A binder for this site has to solve a mixed chemical problem. The target, a heavy-metal-associated domain-containing protein from a Nitrososphaerales archaeon, sets greasy leucines and cysteines beside positively charged arginines and lysines, so covering one kind of surface means meeting the other.

Target sequence: MVDLKEKQRIRVRIVGMDCYSCSLLLDRTLRRVKGIERVRVNYVLDTVFVEFDPSIISENDILQMIKKKTGYDAFINH

Starting binder, a nanobody: QVQLQESGGGLVQAGGSLRLSCAASGSISSRYIPGWYRQAPGKEREFVAAILRDGDTLYADSVKGRFTISRDNAKNTVYLQMNSLKPEDTAVYYCAVHDASYGSKEYWGQGTQVTVSS

Predicted complex (target, then binder):
Amino acid sequence: MVDLKEKQRIRVRIVGMDCYSCSLLLDRTLRRVKGIERVRVNYVLDTVFVEFDPSIISENDILQMIKKKTGYDAFINH
Amino acid sequence: QVQLQESGGGLVQAGGSLRLSCAASGSISSRYIPGWYRQAPGKEREFVAAILRDGDTLYADSVKGRFTISRDNAKNTVYLQMNSLKPEDTAVYYCAVHDASYGSKEYWGQGTQVTVSS
Repeated sequence: MVDLKEKQRIRVRIVGMDCYSCSLLLDRTLRRVKGIERVRVNYVLDTVFVEFDPSIISENDILQMIKKKTGYDAFINH
Repeated sequence: QVQLQESGGGLVQAGGSLRLSCAASGSISSRYIPGWYRQAPGKEREFVAAILRDGDTLYADSVKGRFTISRDNAKNTVYLQMNSLKPEDTAVYYCAVHDASYGSKEYWGQGTQVTVSS
């Protein structure tokens, strides 16, 4: 019982996401990823808010998935 | 520099099927993300389906299990097989291609009307 599962929240900066349809695509991409529980994309600010289960997926896994599946470069604003 | 033309729309009864095609003027290589979007009168354009760069397919919840997106790279063509159509699927369907490699370029077709009668 040492590793209690806790949801984590990050704000991810997306390089060059500047269209509404791009945000729809990214939103749907992330929502199906196991371990991601909530997604909010703000393409005006080039950011996506992600709530996830760190026992299932890491921050780096999220960044790699974004690049691999969509081609967007991404980094985390802390 | 990608030009897209949709075809295959029309009038169909509920429960019926249609296959939409999207012919591209240039190569739609694996770096592009082809997809289908739709817009009903008085509503915002919504996502329908896409093929991601790793080949994985995405669907809106409202069409999952009924619609299938596919591509034929030799023909530079993207397809949307629409089965078990409902009146709620009535919309103009747009083909689009996204390219994140150059600052999020997107290319759109002119749309094809799909009308599903009850």

Numbering runs sequentially along each chain, without an antibody scheme. All structures and binding outcomes here are computed, not measured. A script chooses the edits, making each mutant from the best design so far.

Is H98I predicted to bind less well than the starting design? The binder's His98, in the CDR3 loop, hydrogen-bonds to target Ser21 and rests against Cys22 and Leu25.

Result: No, it is predicted to bind about as well, and the edit is not kept. Isoleucine touches target Ser21 and Cys22 but misses Leu25. The hydrogen bond seems dispensable.

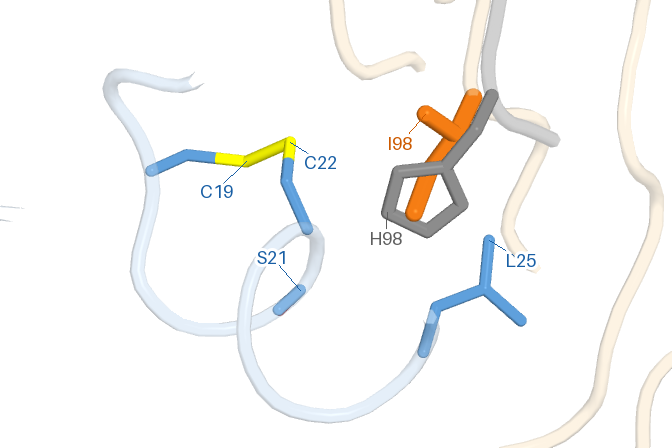
H98I beside target Ser21, Cys22 and Leu25, with the old side chain gray, the new one orange and target residues blue. Throughout, dashed lines are the polar contacts of just the one model drawn; the discussion ignores those that don't recur across predictions.

Could you say whether I33A with L58F is favourable? The binder's Ile33, in CDR1, touches target Leu25 and Thr70, while its Leu58, in CDR2, lies against target Arg28, Thr29 and Arg32.

Result: No, it is predicted to be very unfavourable. The mutant has no reliable modelled placement. Lost packing at 33 or added bulk at 58 could be responsible.

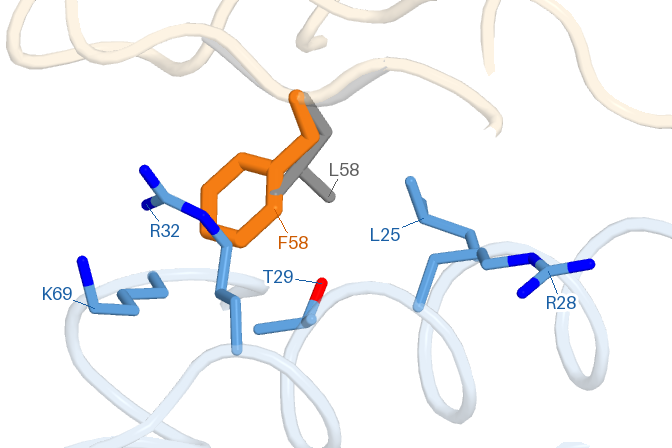
L58F laid onto the earlier design's pose, near target Arg28, Thr29 and Arg32.

How would K105Y change the interaction? The binder's Lys105, in CDR3, makes no lasting contact with the target.

Result: It is predicted to weaken it. The complex becomes uncertain, and the contacts do not explain why.

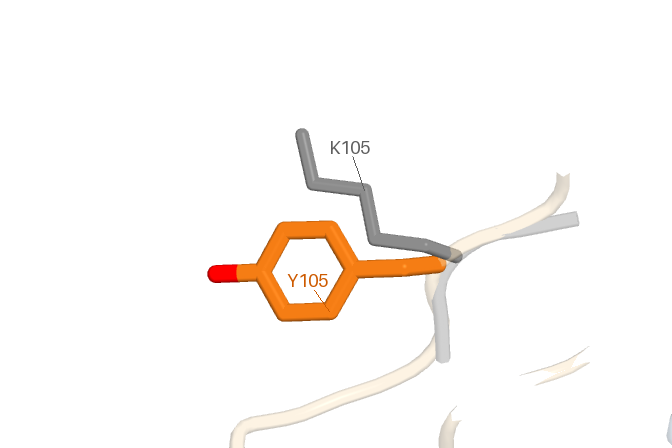
K105Y, with no target residue close enough to draw.

Does I33L with E106Q leave predicted binding better or worse? The binder's Ile33 meets target Leu25 and Thr70, and its Glu106, in CDR3, touches target Cys19 and hydrogen-bonds to Ser21.

Result: Worse, by prediction. Both replacements keep those contacts, though binder His98 loses target Leu25. Altered branching or the lost charge may matter.

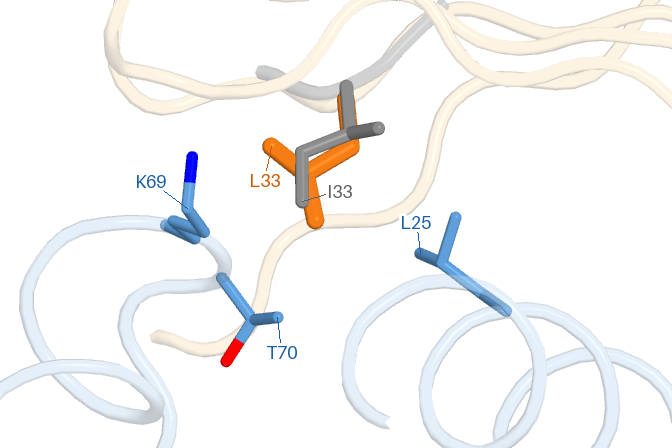
I33L beside target Leu25, Lys69 and Thr70.

Would R53V with L58D strengthen the modelled grip? The binder's Arg53, in CDR2, touches target Lys69, Thr70 and Gly71, shares a backbone hydrogen bond with Lys69 and sits near the like-charged Lys67. Its Leu58 faces target Arg28, Thr29 and Arg32.

Result: Yes, predicted binding strengthens greatly, and this becomes the best design so far. Val53 keeps the backbone bond and the packing on target Lys69 and Thr70, while Asp58 forms salt bridges with target Arg28 and Arg32. Removing repulsion and adding attraction both plausibly suit this positive surface.

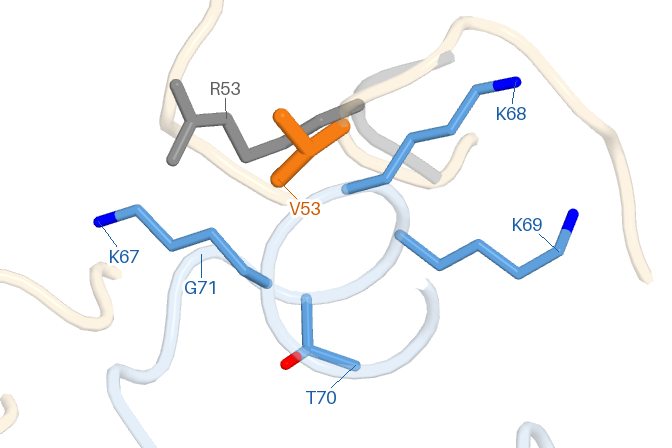
R53V beside target Lys67, Lys69 and Thr70.

Up, down or flat: how does V53I with E106G affect computed binding? The binder's Val53 sits against target Lys69 and Thr70, and its Glu106 meets target Cys19 and Ser21.

Result: Sharply down in the prediction, with no dependable docking. Glycine cannot make the side-chain hydrogen bond to target Ser21, and isoleucine may crowd its spot.

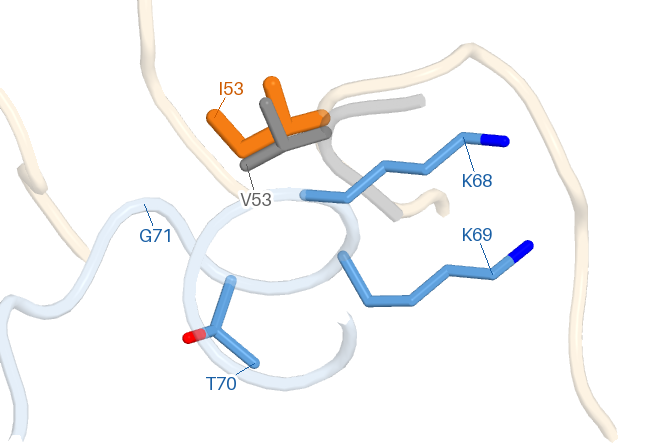
V53I near target Lys68, Lys69 and Thr70.

Would D56Q with G103F be expected to bind less well than the best design so far? The binder's Asp56, in CDR2, forms salt bridges with target Arg32 and Lys69. Its Gly103, in CDR3, grazes target Gly16 and Asp18.

Result: Yes, it is predicted to bind far less well. Gln56 offers only a hydrogen bond to target Lys69, and Phe103 finds no stable partner. Losing the charge is a likely cause, though replacing glycine could also strain the loop.

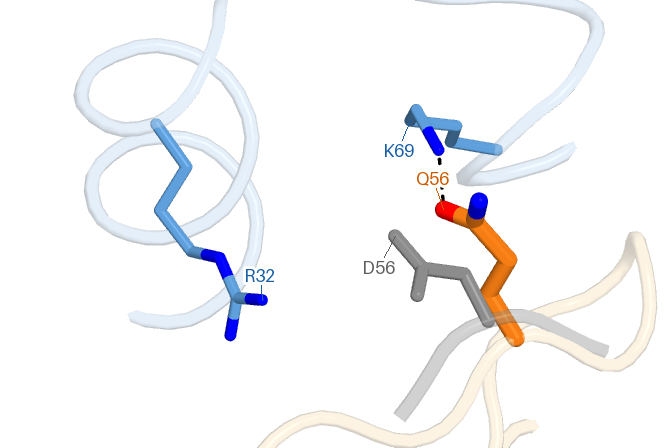
D56Q beside target Arg32 and Lys69.

Is T57E with D58N a favourable change? The backbone of binder Thr57, in CDR2, hydrogen-bonds to target Arg32, and binder Asp58 pairs with target Arg28 and Arg32.

Result: No, it is computed to be strongly unfavourable. Glu57 keeps the backbone bond but adds no salt bridge, while Asn58 trades its bridges for hydrogen bonds to target Thr29 and Arg32. Negative charge apparently needs the right position.

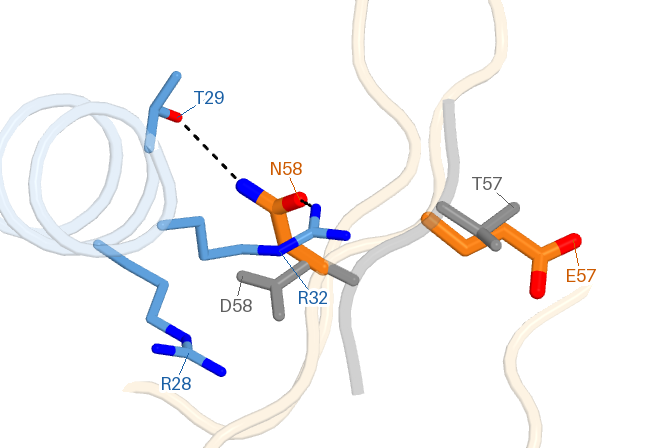
T57E and D58N near target Arg28, Thr29 and Arg32.

How would H98F change the interaction? In the best design so far, binder His98 touches target Cys22 and Leu25 and hydrogen-bonds to Tyr72.

Result: It is predicted to strengthen it, and the edit is carried forward. Phe98 covers target Ser21, Cys22 and Leu25. A broad nonpolar ring probably suits this patch, reaching the leucine that isoleucine misses.

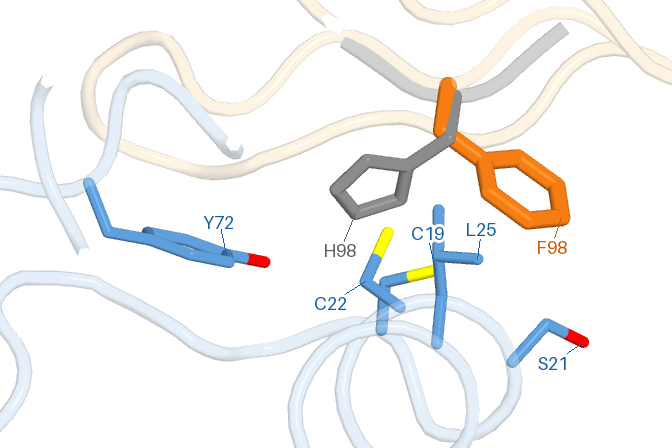
H98F among target Ser21, Cys22, Leu25 and Tyr72.

Does A100M with S101G leave modelled binding better or worse? In CDR3, binder Ala100 touches only target Tyr72, and binder Ser101 has no consistent partner.

Result: Better, by prediction, and both edits are kept. Met100 reaches target Cys22, Leu25, Leu26, Thr70 and Tyr72, while Gly101 brushes target Thr70, Gly71 and Tyr72. Methionine probably fills a largely nonpolar hollow, though glycine may help the loop fit.

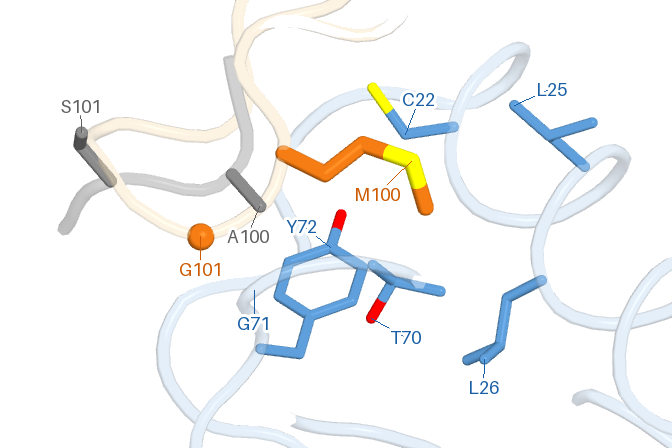
A100M and S101G near target Cys22, Leu25, Leu26, Thr70 and Tyr72.

Would D54Y with D56E be expected to strengthen the grip? The binder's Asp54, in CDR2, lies against target Lys68 and Lys69, with a backbone hydrogen bond to the first and a salt bridge to the second. Its Asp56 bridges target Arg32 and Lys69.

Result: No, the predicted grip weakens. Tyr54 merely leans on target Lys68, and Glu56 pairs only with Lys69. Binder Asp61 picks up target Arg32, but seemingly cannot make up for the disrupted network.

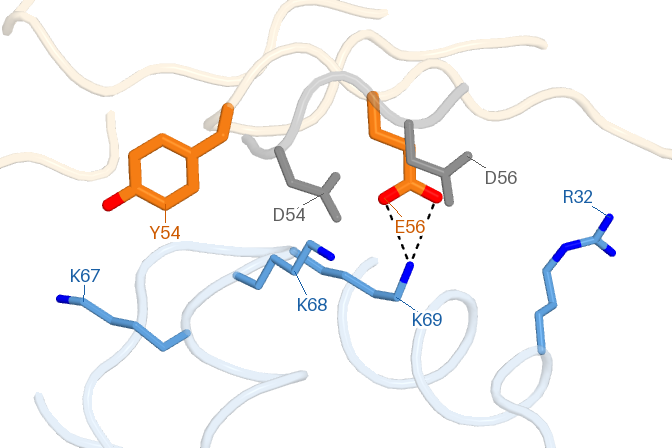
D54Y and D56E near target Arg32, Lys68 and Lys69.

Does V53E with K105F send computed binding up, down or leave it flat? The binder's Val53 contacts target Lys69 and Thr70, and its Lys105 now just skims target Cys22.

Result: Predicted binding falls steeply, and no trustworthy pose emerges. An aromatic at 105 again accompanies a loss, so the glutamate cannot be singled out.

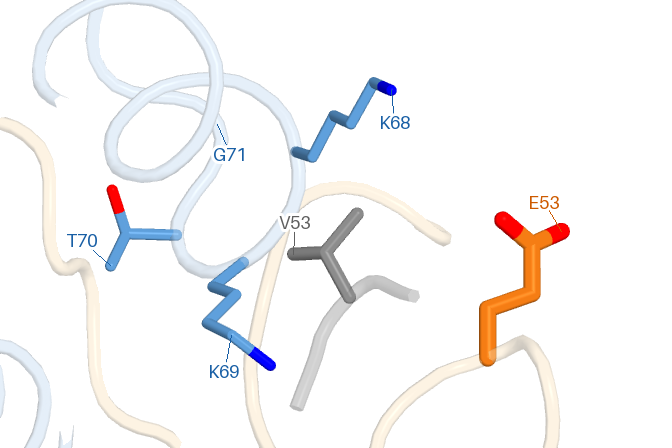
V53E laid onto the earlier design's pose, near target Lys68, Lys69 and Thr70.

Is D54S with G101D predicted to bind less well than the best design so far? The binder's Asp54 engages target Lys68 and Lys69, and its Gly101 lightly meets target Thr70, Gly71 and Tyr72.

Result: Yes, much less well in the prediction. Ser54 holds target Lys68 but loses Lys69, Asp101 finds no steady partner, and binder Asp56 lets go of target Arg32. The missing salt bridges are a plausible cause.

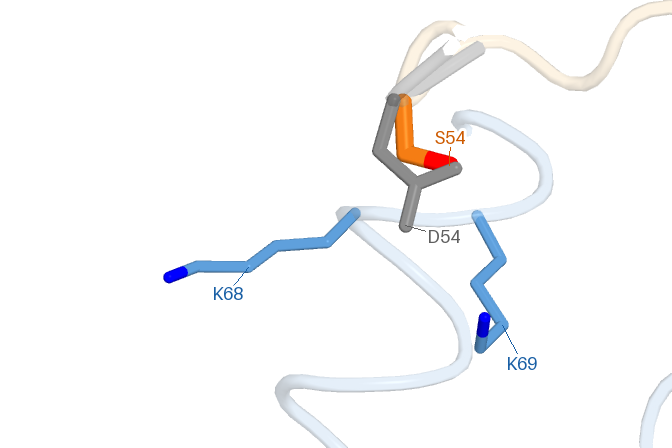
D54S beside target Lys68 and Lys69.

Could you say whether Y102S with S104I is favourable? In CDR3, binder Tyr102 has no regular target contact. Binder Ser104 nestles against target Met17, Asp18 and Cys19, hydrogen-bonding to Tyr72 and the backbone of Gly16 and Asp18.

Result: No, it is predicted to be unfavourable. Ser102 stays unengaged and Ile104 touches only target Tyr72, suggesting that this loop needs the small hydroxyl side chain at 104.

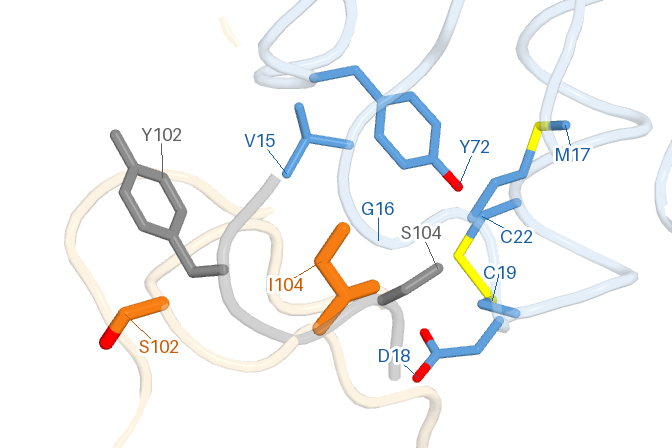
S104I and Y102S near target Gly16, Met17, Asp18, Cys19 and Tyr72.

How would D58W with M100S change the interaction? The binder's Asp58 pairs with target Arg28 and Arg32, and its Met100 sits among target Cys22, Leu25, Leu26, Thr70 and Tyr72.

Result: It is expected to weaken it greatly. The model cannot place the binder with confidence, perhaps because charge pairing and nonpolar packing are removed together.

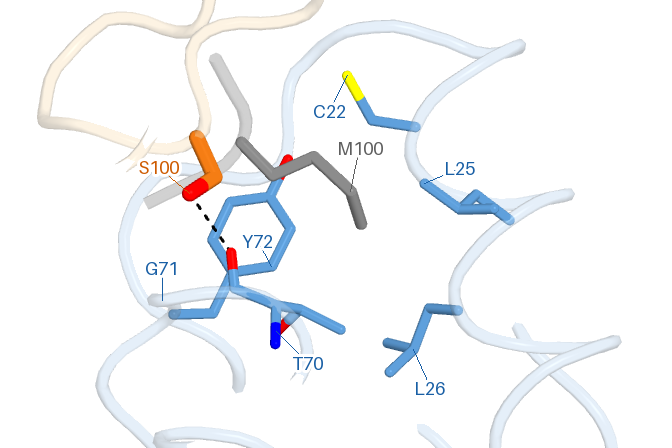
M100S near target Cys22, Leu25, Leu26, Thr70 and Tyr72.

Does D58Q leave predicted binding better or worse? The binder's Asp58 lies against target Arg28 and Arg32, forming salt bridges with both.

Result: Worse, by prediction. Gln58 hydrogen-bonds to target Thr29 and touches Arg32, but the bridges vanish, as does that between binder Asp56 and target Arg32. This lone edit shows that the aspartate matters in the model, most likely through its charge.

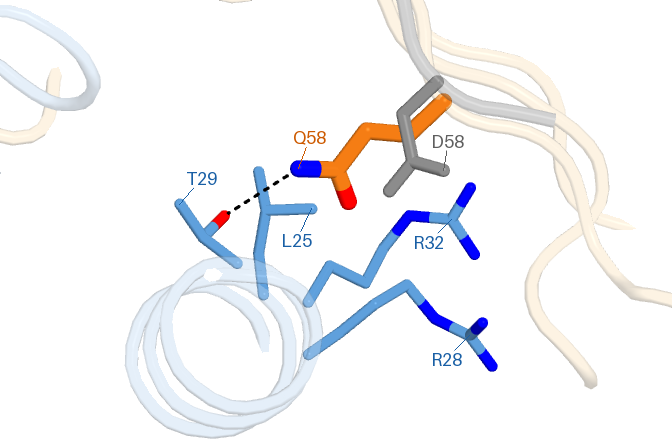
D58Q beside target Arg28, Thr29 and Arg32.

Would Y102W with S104K strengthen the modelled grip? The binder's Tyr102 has no settled partner, while its Ser104 hydrogen-bonds to target Gly16, Asp18 and Tyr72.

Result: No, the predicted grip weakens greatly. Trp102 gains no steady contact, and Lys104 only grazes target Asp18 and Cys19. Lysine is probably too long to take over the serine's hydrogen bonds.

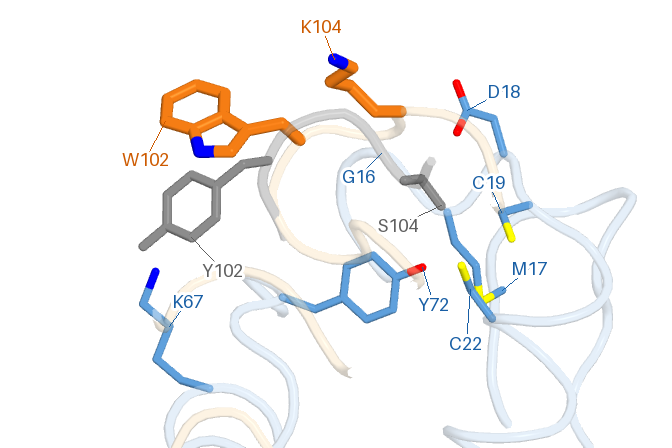
S104K and Y102W near target Gly16, Asp18, Cys19 and Tyr72.

The best design overall carries R53V, L58D, H98F, A100M and S101G. It is predicted to bind far better than the start, with a confidently modelled interface.

Final sequence: QVQLQESGGGLVQAGGSLRLSCAASGSISSRYIPGWYRQAPGKEREFVAAILVDGDTDYADSVKGRFTISRDNAKNTVYLQMNSLKPEDTAVYYCAVFDMGYGSKEYWGQGTQVTVSS

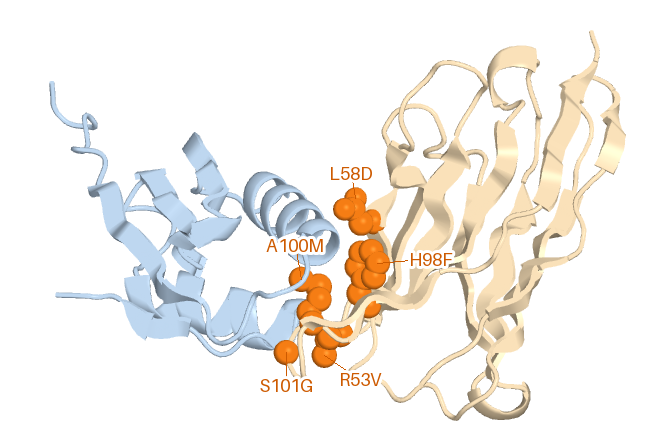
The whole final complex, with the target pale blue, the binder pale orange and the side chains that differ from the start as orange spheres.

What does this target want from a binder? The predictions favour short acidic side chains at binder positions 54, 56 and 58, facing target Arg28, Arg32 and Lys69, with a compact valine at 53. They favour nonpolar packing around target Cys22, Leu25 and Leu26, supplied by binder Phe98 and Met100, with Ile33 alongside and glycine at 101. At the target's Gly16 to Ser21 stretch, they favour hydrogen bonds from binder Ser104 and Glu106.

They discourage neutralising the aspartates, enlarging Ser104, putting an aromatic at 105 and, probably, placing positive charge near the target's lysines. Much of this rests on paired edits, so the clearest single-position evidence is for Asp58, Phe98 and keeping tyrosine out of 105.